# Reshaping a nanobody against an Aha1-like domain

Target sequence: MATHPKSNVIAINRIYDAPLQAVWEAWATPEQISQWWGPRGFTLTVHDRDLRSGGHWHYTMHGPDGTDYENTTQYLDVVPMERLVYDHGGHKDRPPLFRVTVQFNELQGLTEMTMEMAFASAEIAHEMKGHIRQAGGETTWDRLGEFLVKKTTGQDIF

Starting nanobody sequence: EVQLVESGGGLVQPGGSLRLSCAASDYTFSPLLMGWYRQAPGKGREFVAAISIVGITQYADSVKGRFTISRDNSKNTVYLQMNSLRAEDTAVYYCAADVNIFGDKYYWGQGTQVTVSS

Predicted structure:
């Protein structure tokens, strides 16, 4: 009998048709991440970024309706081409909203990216999945795929 | 839109305690963040405490050890237990809630007065 994901964990798995180094660079390079980060219709302005364990990322998300959202990420673990662990939303006067673990694996010339968020209960995970869906958050990973196609082929297929 | 209603303010002597409550309504999912800010006369609004949907808390240095924030997601309600109150805690206390995963965008309550006086 196959095991099911824990109900207190939100997990995302994507396979990208791009080399591991290209996927890592899409996350690690400020000029690249600013082209795909966020749900469809959003753009961003990077204010400050220090991509290392103990570093941070401060940026503004520009919504399709013109609303601006200030955002902060705290990097807990940065292992190039292997893993990112970060807290989303935390700063001096605001606790982080959730912690994300991202892992990158080479899979026969492709890249497998896994993302996990663990919560204290299934009820909290259900609430968070609702927030992510309502925000269109999963389209972010589609945008990463589109960016990687453009980067590795030099073509805009959308 | 989220509606926030505070309660529990009042007049208390130094060293006393109060418990503030704030209920959120008109929302499909529990707020990602709920918290408290305060504003004393002639001053800007300052952070007091916040608690995320996952239960992570943060406190201003001035209230650490005296105030405790908690929430009940089944009631969409945040609480602030204020102990060992001091004159400098006198302010209007505002409930705040954030429902946006994209970043800071707060909804605010109307405020409840807390007065610490001999």
């Amino acid at each position: 009998m196959a095991t099911h994901p824990k109900s207190n964990v939100i997990a995302i798995n994507r396979i990208y048709d791009a080399p591991l180094q290209a996927v890592w660079e899409a996350w690690a390079t400020p000029e690249q991440i600013s082209q795909w980060w966020g749900p469809r219709g959003f753009t961003l302005t990077v204010h400050d970024r220090d991509l290392r364990s103990g570093g941070h990322w401060h940026y503004t998300m520009h919504g399709p309706d013109g609303t601006d959202y200030e955002n902060t990420t705290q990097y807990l673990d940065v292992v190039p081409m292997e893993r990112l662990v970060y807290d989303h939303g935390g700063h001096k006067d605001r606790p982080p909203l959730f912690r994300v673990t991202v892992q990158f694996n080479e899979l026969q010339g492709l890249t497998e990216m896994t993302m996990e968020m663990a919560f204290a209960s299934a009820e909290i995970a259900h609430e968070m999945k609702g927030h992510i869906r309502q925000a269109g958050g999963e389209t972010t990973w589609d945008r990463l795929g589109e960016f990687l196609v453009k980067k590795t082929t030099g073509q805009d297929i959308f | 839109e989220v509606q926030l209603v505070e309660s529990g303010g009042g007049l208390v002597q130094p060293g006393g305690s109060l418990r503030l409550s704030c209920a959120a309504s008109d929302y499909t999912f529990s707020p990602l963040l709920m918290g408290w800010y305060r504003q004393a006369p002639g001053k800007g609004r300052e952070f007091v405490a916040a608690i995320s949907i996952v239960g992570i808390t943060q406190y201003a240095d001035s209230v650490k050890g005296r105030f405790t924030i908690s929430r009940d997601n089944s009631k969409n309600t945040v609480y602030l237990q204020m102990n060992s109150l001091r004159a400098e805690d006198t302010a209007v206390y505002y409930c705040a809630a954030d429902v946006n995963i994209f970043g800071d965008k707060y909804y605010w309550g109307q405020g409840t007065q807390v007065t610490v006086s001999s």

The target is the Activator of Hsp90 ATPase homologue 1/2-like C-terminal domain-containing protein from an unclassified Limnohabitans. Its site has a helical flank (I124 to A135), strand residues such as Y69, N71, H88 and L97, and a loop running from H91 to P96.

All structures and changes in binding here are computed, not measured. Residues are numbered sequentially along each chain, without an antibody numbering scheme. Every replacement is made in the binder, on the working design: the best so far, initially the starting nanobody.

## 1. S52P and T57F

In CDR2, S52 rests against target L97, and T57 grazes target P95. Briefly, what do S52P and T57F do to predicted binding?

They impair it severely, and the variant cannot be placed reliably on the target. Proline may distort the loop, or phenylalanine may crowd it; the pairing leaves this open.

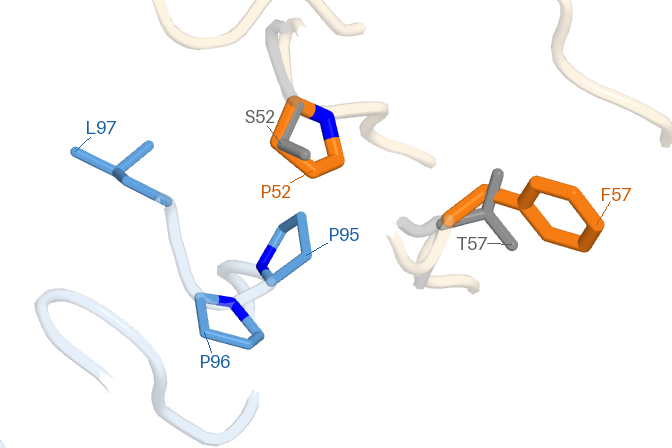
S52P and T57F laid onto the earlier pose near target P95, P96 and L97, with old side chains gray, new ones orange and target residues blue. These views use one predicted model apiece and draw its polar contacts as dashes; some don't hold up in repeat predictions, and the text doesn't count them.

## 2. A50F and F102W

A50 in CDR2 touches target P95. F102 in CDR3 lies among target P39, F42, Y69 and A135, its backbone hydrogen-bonded to N71. Do A50F and F102W reduce predicted affinity?

Yes, it seems to decrease. F50 still meets P95, W102 trades target F42 for M61, and binder S52 loses target L97. The ring at 50 may nudge CDR2 aside, though either replacement could be responsible.

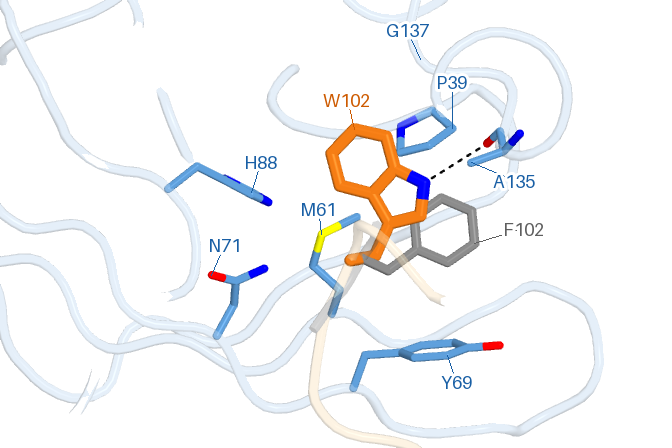
F102W among target P39, M61, Y69, N71 and A135.

## 3. Q58Y and N100Y

Q58 in CDR2 hydrogen-bonds to the target backbone at H91, K92 and R94, while N100 in CDR3 leans on target Y69. Relative to the working design, would Q58Y and N100Y be expected to raise or lower binding?

Lower it, most likely. The pose shifts, and Y100 reaches target H88, L97, F98 and M128. Y58 makes none of glutamine's hydrogen bonds, and binder S30 loses its own to the target helix. The added aromatic contact apparently cannot repay these losses.

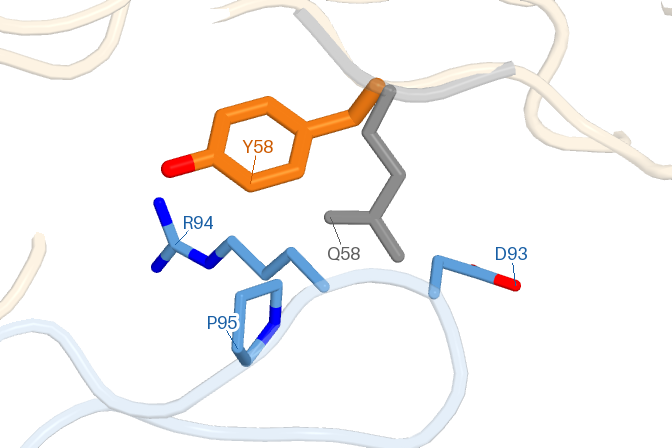
Q58Y beside target D93, R94 and P95, with the old binder laid onto the new pose.

## 4. Q58K and F102W

Q58 holds the target's H91 loop, and F102 sits between target P39, F42, Y69 and A135. In which direction do Q58K and F102W push predicted binding?

Upward, and this becomes the working design. K58 keeps the hydrogen bond to the H91 backbone and lies along target K92, R94 and P95. W102 exchanges target F42 for H88, and binder V99 gains target H131. A flexible hydrogen-bond donor may suit the loop, and a broader ring the pocket, but neither is tested alone.

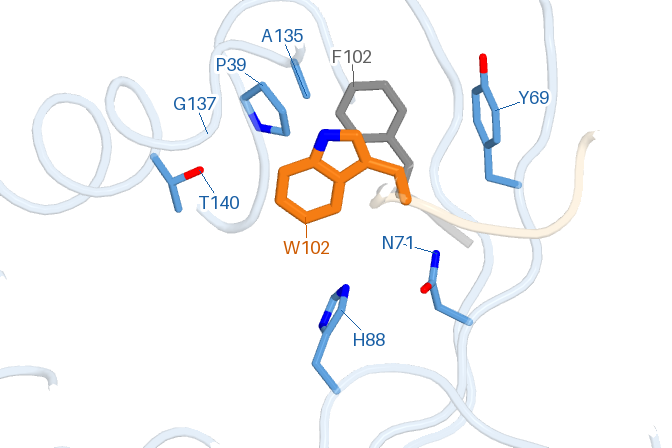
F102W with target P39, Y69, N71, H88 and A135.

## 5. F29G and D104L

F29 in CDR1 covers target G130, H131 and Q134. D104 in CDR3 forms a salt bridge with target R94 and a hydrogen bond to H91. So if we introduce F29G and D104L, does predicted binding go down?

Yes, it drops. G29 only brushes target E127, and binder V99 loses target H131. L104 gives up aspartate's polar bonds but stays against R94 and gains a backbone bond to target E70. Uncovering the helix is a plausible cost, though leucine may contribute.

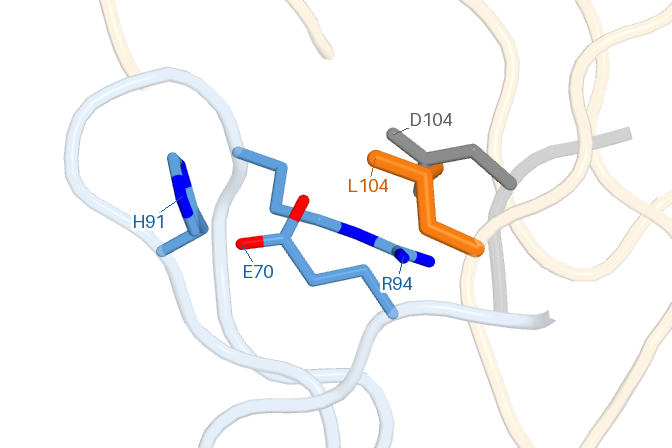
D104L near target E70, H91 and R94.

## 6. D104S

D104 still pairs with target R94 and H91. In short, how does D104S alone affect predicted binding?

It has little effect, and the working design stays. S104 loses the salt bridge and the bond to H91, remains against R94 and bonds backbone to backbone with target E70. Either the charge pair is worth little or the new contacts offset its loss.

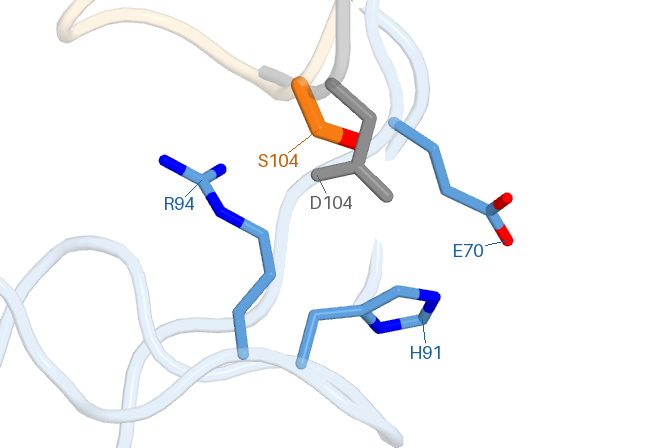
D104S beside target E70, H91 and R94.

## 7. D104W

Does replacing that same aspartate, the partner of target R94 and H91, with tryptophan reduce predicted affinity?

No, it seems steady, and D104 is retained. W104 spreads over target E70, N71, H91 and R94 and also makes the backbone bond to E70. Since small and large neutral residues fare alike, this position probably has room to spare and no strict need for charge.

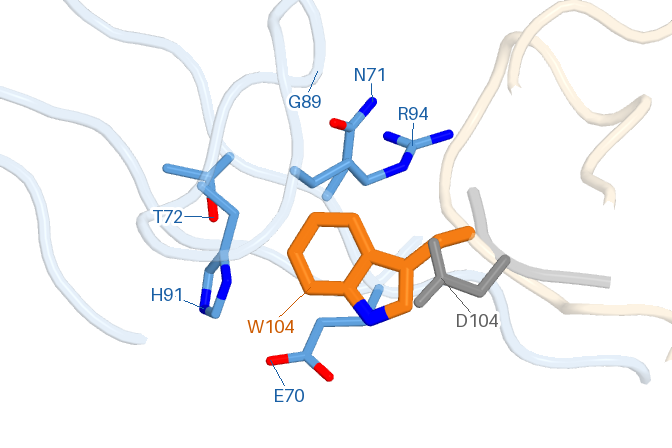
D104W among target E70, N71, H91 and R94.

## 8. P31R

P31 in CDR1 makes only glancing contact with target H131. Would P31R be expected to raise or lower binding relative to the working design?

Lower it, most likely by a wide margin. R31 hydrogen-bonds to H131, but backbone bonds disappear between binder S30 and target E127, and between binder V99 and H131. Proline may hold CDR1 in shape, or arginine may displace its neighbours. A residue can matter while touching very little.

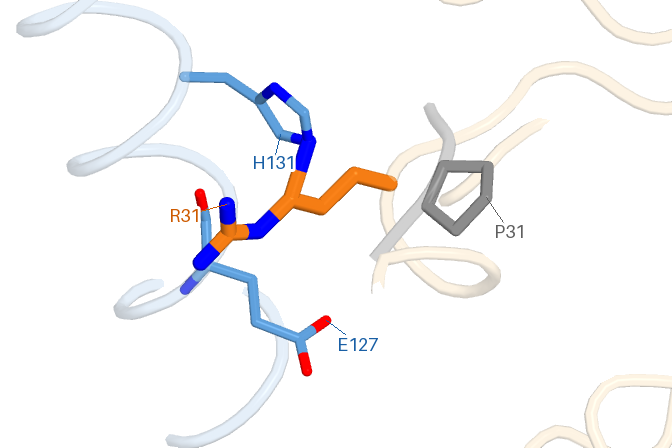
P31R next to target E127 and H131.

## 9. S52L and G103L

S52 now just skims target P95 and P96, and G103 in CDR3 passes lightly by target Y69, E70, N71 and R94. Which way do S52L and G103L push predicted binding?

Sharply downward, with no dependable pose. Either position may lack room for leucine, and glycine may permit a backbone turn that CDR3 needs.

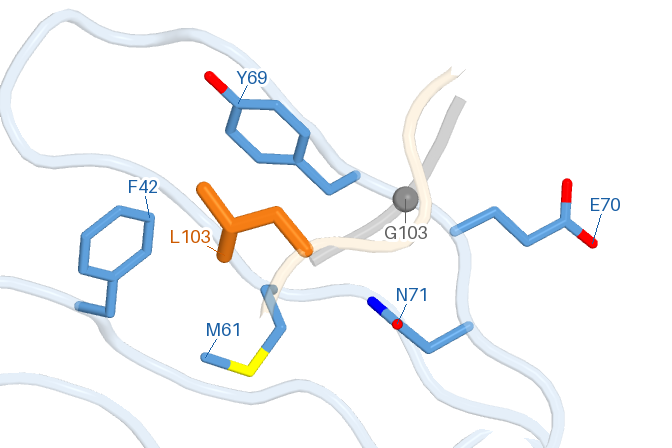
G103L near target F42, M61, Y69, E70 and N71.

## 10. L32F

L32 in CDR1 nestles among target L97, M128 and H131. If we introduce L32F, does predicted binding fall?

Yes, steeply, and no convincing complex emerges. Phenylalanine is hydrophobic too, so the likely problem is shape: a broad, rigid ring in a space that fits leucine.

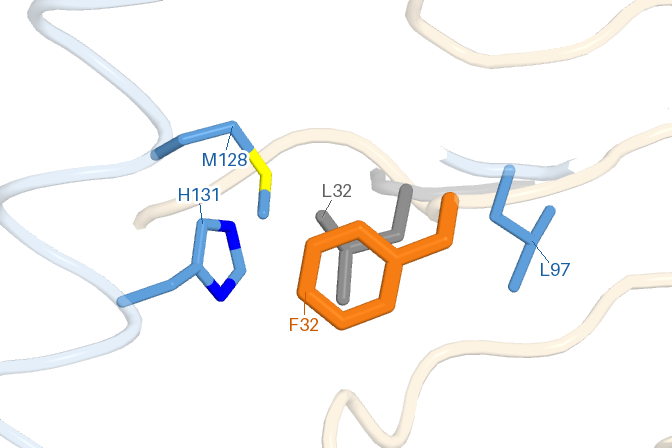
L32F with target L97, M128 and H131.

## 11. F29R and L32D

F29 lies on the target helix at G130, H131 and Q134, and L32 meets target L97, M128 and H131. Briefly, what happens to predicted binding with F29R and L32D?

It suffers badly, and the binder's placement becomes uncertain. Both hydrophobic side chains become charged. Burying aspartate beside L97 and M128 would be especially costly, though its effect is not separated from arginine's.

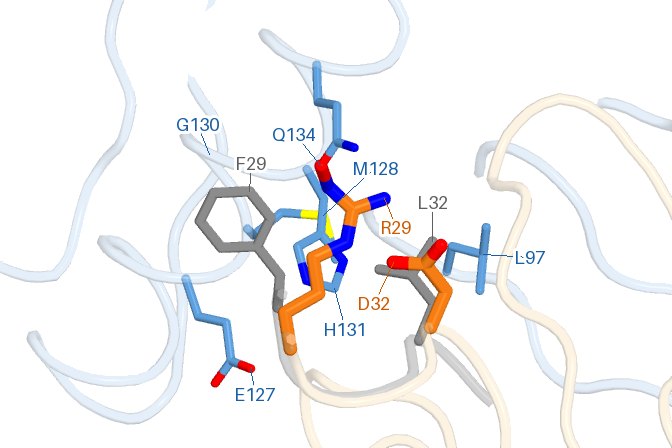
F29R and L32D by target L97, M128, G130, H131 and Q134.

## 12. I53L

I53 in CDR2 sits at the fringe of target I124, E127 and M128. Does I53L reduce predicted affinity?

No, it seems to increase, and L53 joins the working design. Leucine touches the same residues just as lightly, and the only gain is elsewhere, between binder W102 and target M61. The local contacts do not explain the improvement.

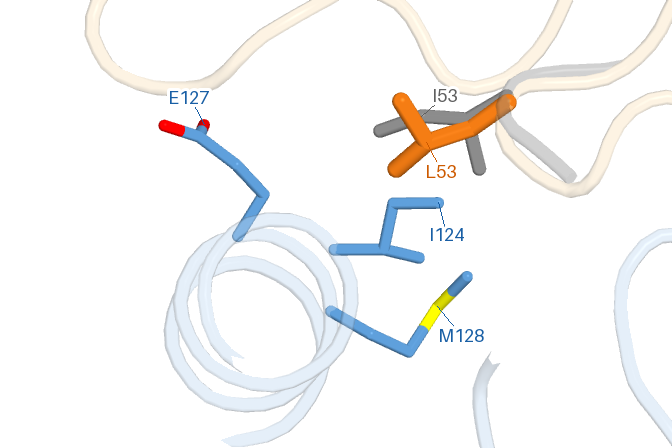
I53L facing target I124, E127 and M128.

## 13. L33I and A50I

L33 in CDR1 rests on target R94 and P95, and A50 also meets P95. Should we expect L33I and A50I to raise or lower binding?

Lower it, most likely by a lot. Both keep their partners, while I33 adds target L97 and I50 adds R94, so lost contact is not the explanation. Side chains that branch close to the backbone may fit awkwardly around P95.

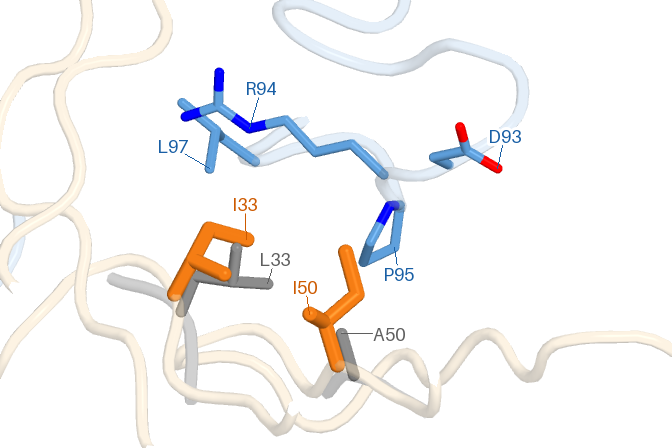
L33I and A50I around target R94, P95 and L97.

## 14. L53D and I56M

In CDR2, L53 borders target I124, E127 and M128, and I56 lies over target P95 and P96. In which direction do L53D and I56M move predicted binding?

Far downward. D53 bonds to the backbone of target A120, while M56 leaves P95 and reaches target D87 and F98. Binder S30 and V99 lose their backbone bonds to target H131. A negative charge near E127, or methionine's longer reach, may unsettle the fit.

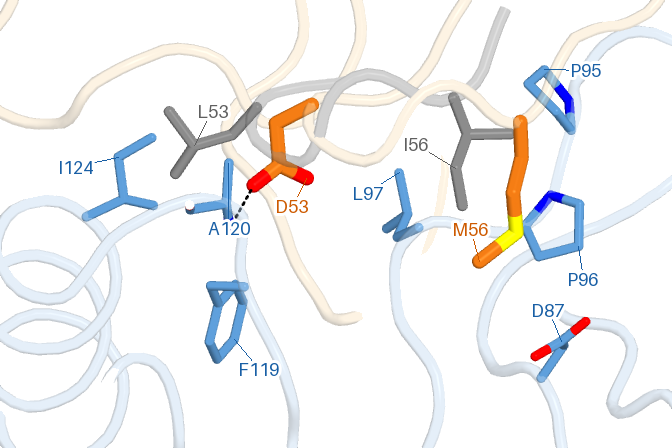
I56M and L53D near target D87, P95, P96, A120 and I124.

## 15. I56V and D98A

I56 covers target P95 and P96, and D98 in CDR3 forms a salt bridge with target R94. So if we make I56V and D98A, does predicted binding go down?

No, it goes up, and both carry forward. V56 keeps the two prolines, while A98 hardly reaches R94. Binder D104 also loses its salt bridge to R94, but framework Y37 and K58 gain contact with target D93. Smaller side chains may let the target loop settle differently; the credit cannot be divided between them.

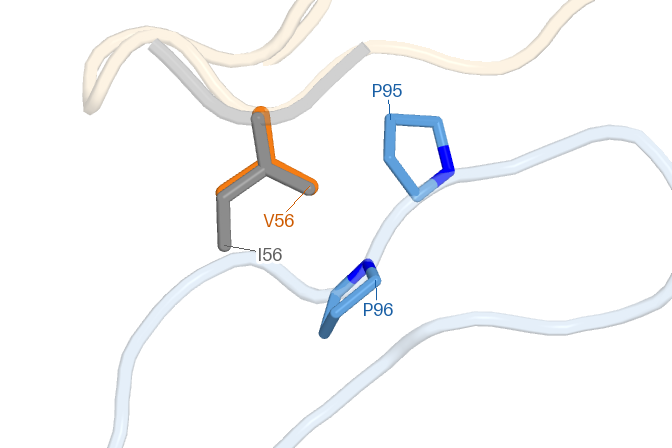
I56V over target P95 and P96.

## 16. S30R and N100L

S30 in CDR1 hydrogen-bonds to target E127 and H131 through its backbone, and to E127 through its side chain too. N100 touches target Y69. What do S30R and N100L do to predicted binding?

Impair it, and heavily: no trustworthy pose remains. Arginine could in principle pair with E127, but may be too long for serine's close fit. Losing the polar amide at 100 could also matter.

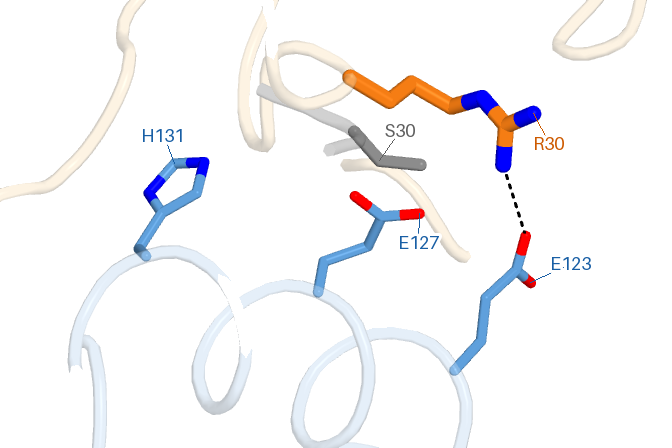
S30R near target E123, E127 and H131.

## 17. A50Y and S52V

A50 touches target P95, and S52 lies just within reach of P95 and P96. Do A50Y and S52V weaken predicted affinity?

Yes, it seems to fall greatly, and the docking is left unresolved. Every variant that enlarges position 50 fares worse, suggesting tight space beside P95, although each carries a second replacement.

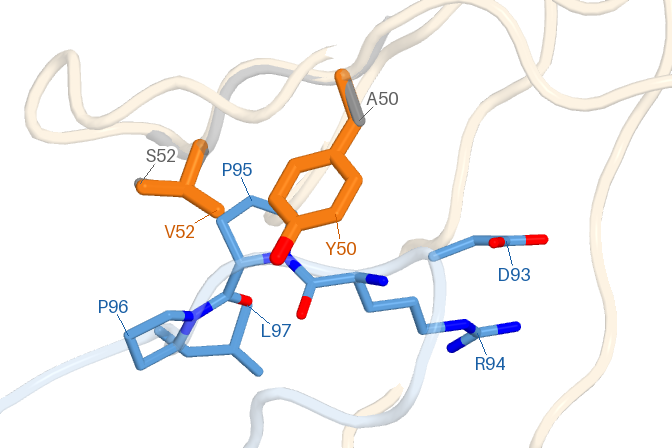
A50Y and S52V laid onto the earlier pose, by target R94, P95, P96 and L97.

## 18. S52G and G103E

S52 skirts target P95 and P96, and G103 lightly meets target Y69, E70 and R94. Compared with the working design, would S52G and G103E be expected to raise or lower binding?

Lower it, most likely by far. E103 leans on Y69 and makes a backbone bond to R94, but binder Y37, V56 and W102 lose target D93, P96 and G38, respectively. Glycine at 52 may loosen CDR2, so bulk there cannot be the whole story. Glutamate may also strain CDR3 or repel E70.

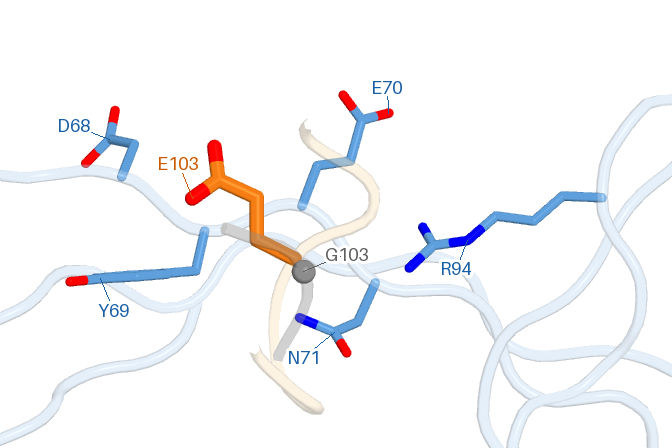
G103E among target Y69, E70, N71 and R94.

## What the predictions favor

The best design is variant 15, carrying I53L, I56V, Q58K, D98A and F102W. Its modelled interface is confident, and its predicted binding is far better than the start's.

Final sequence: EVQLVESGGGLVQPGGSLRLSCAASDYTFSPLLMGWYRQAPGKGREFVAAISLVGVTKYADSVKGRFTISRDNSKNTVYLQMNSLRAEDTAVYYCAAAVNIWGDKYYWGQGTQVTVSS

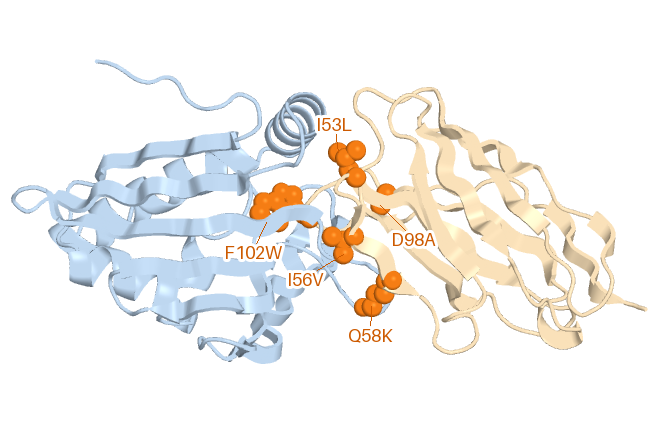
The final complex, with the target pale blue, the binder pale orange and side chains that differ from the start as orange spheres.

Along the target helix, the predictions favor preserving CDR1: aromatic F29 over G130 to Q134, small polar S30 at E127, proline at 31, and leucine at 32 against L97 and M128. The backbone bonds from binder S30 and V99 to target H131 are worth protecting, as several weaker variants lose one or both.

Around target P95 and P96, they favor compact side chains: binder L33, A50, S52 and V56. Lysine at 58 and framework Y37 supply hydrogen bonds to the same loop, and leucine is preferred to isoleucine at 53. Salt bridges to target R94 appear dispensable, since position 98 can be alanine and 104 accepts serine or tryptophan.

In CDR3, they favor hydrophobic I101 against target F98 and I132 and a large aromatic at 102 among target P39, M61, Y69 and H88, with N100 and G103 left in place.

The clearest things to avoid are arginine at 31 and phenylalanine at 32. Paired replacements also warn against bulk at 50, any change at 52 or 103, and charge at 29, 32 or 53. Extra contacts alone do not ensure better predicted binding, especially when they come at the cost of existing backbone bonds.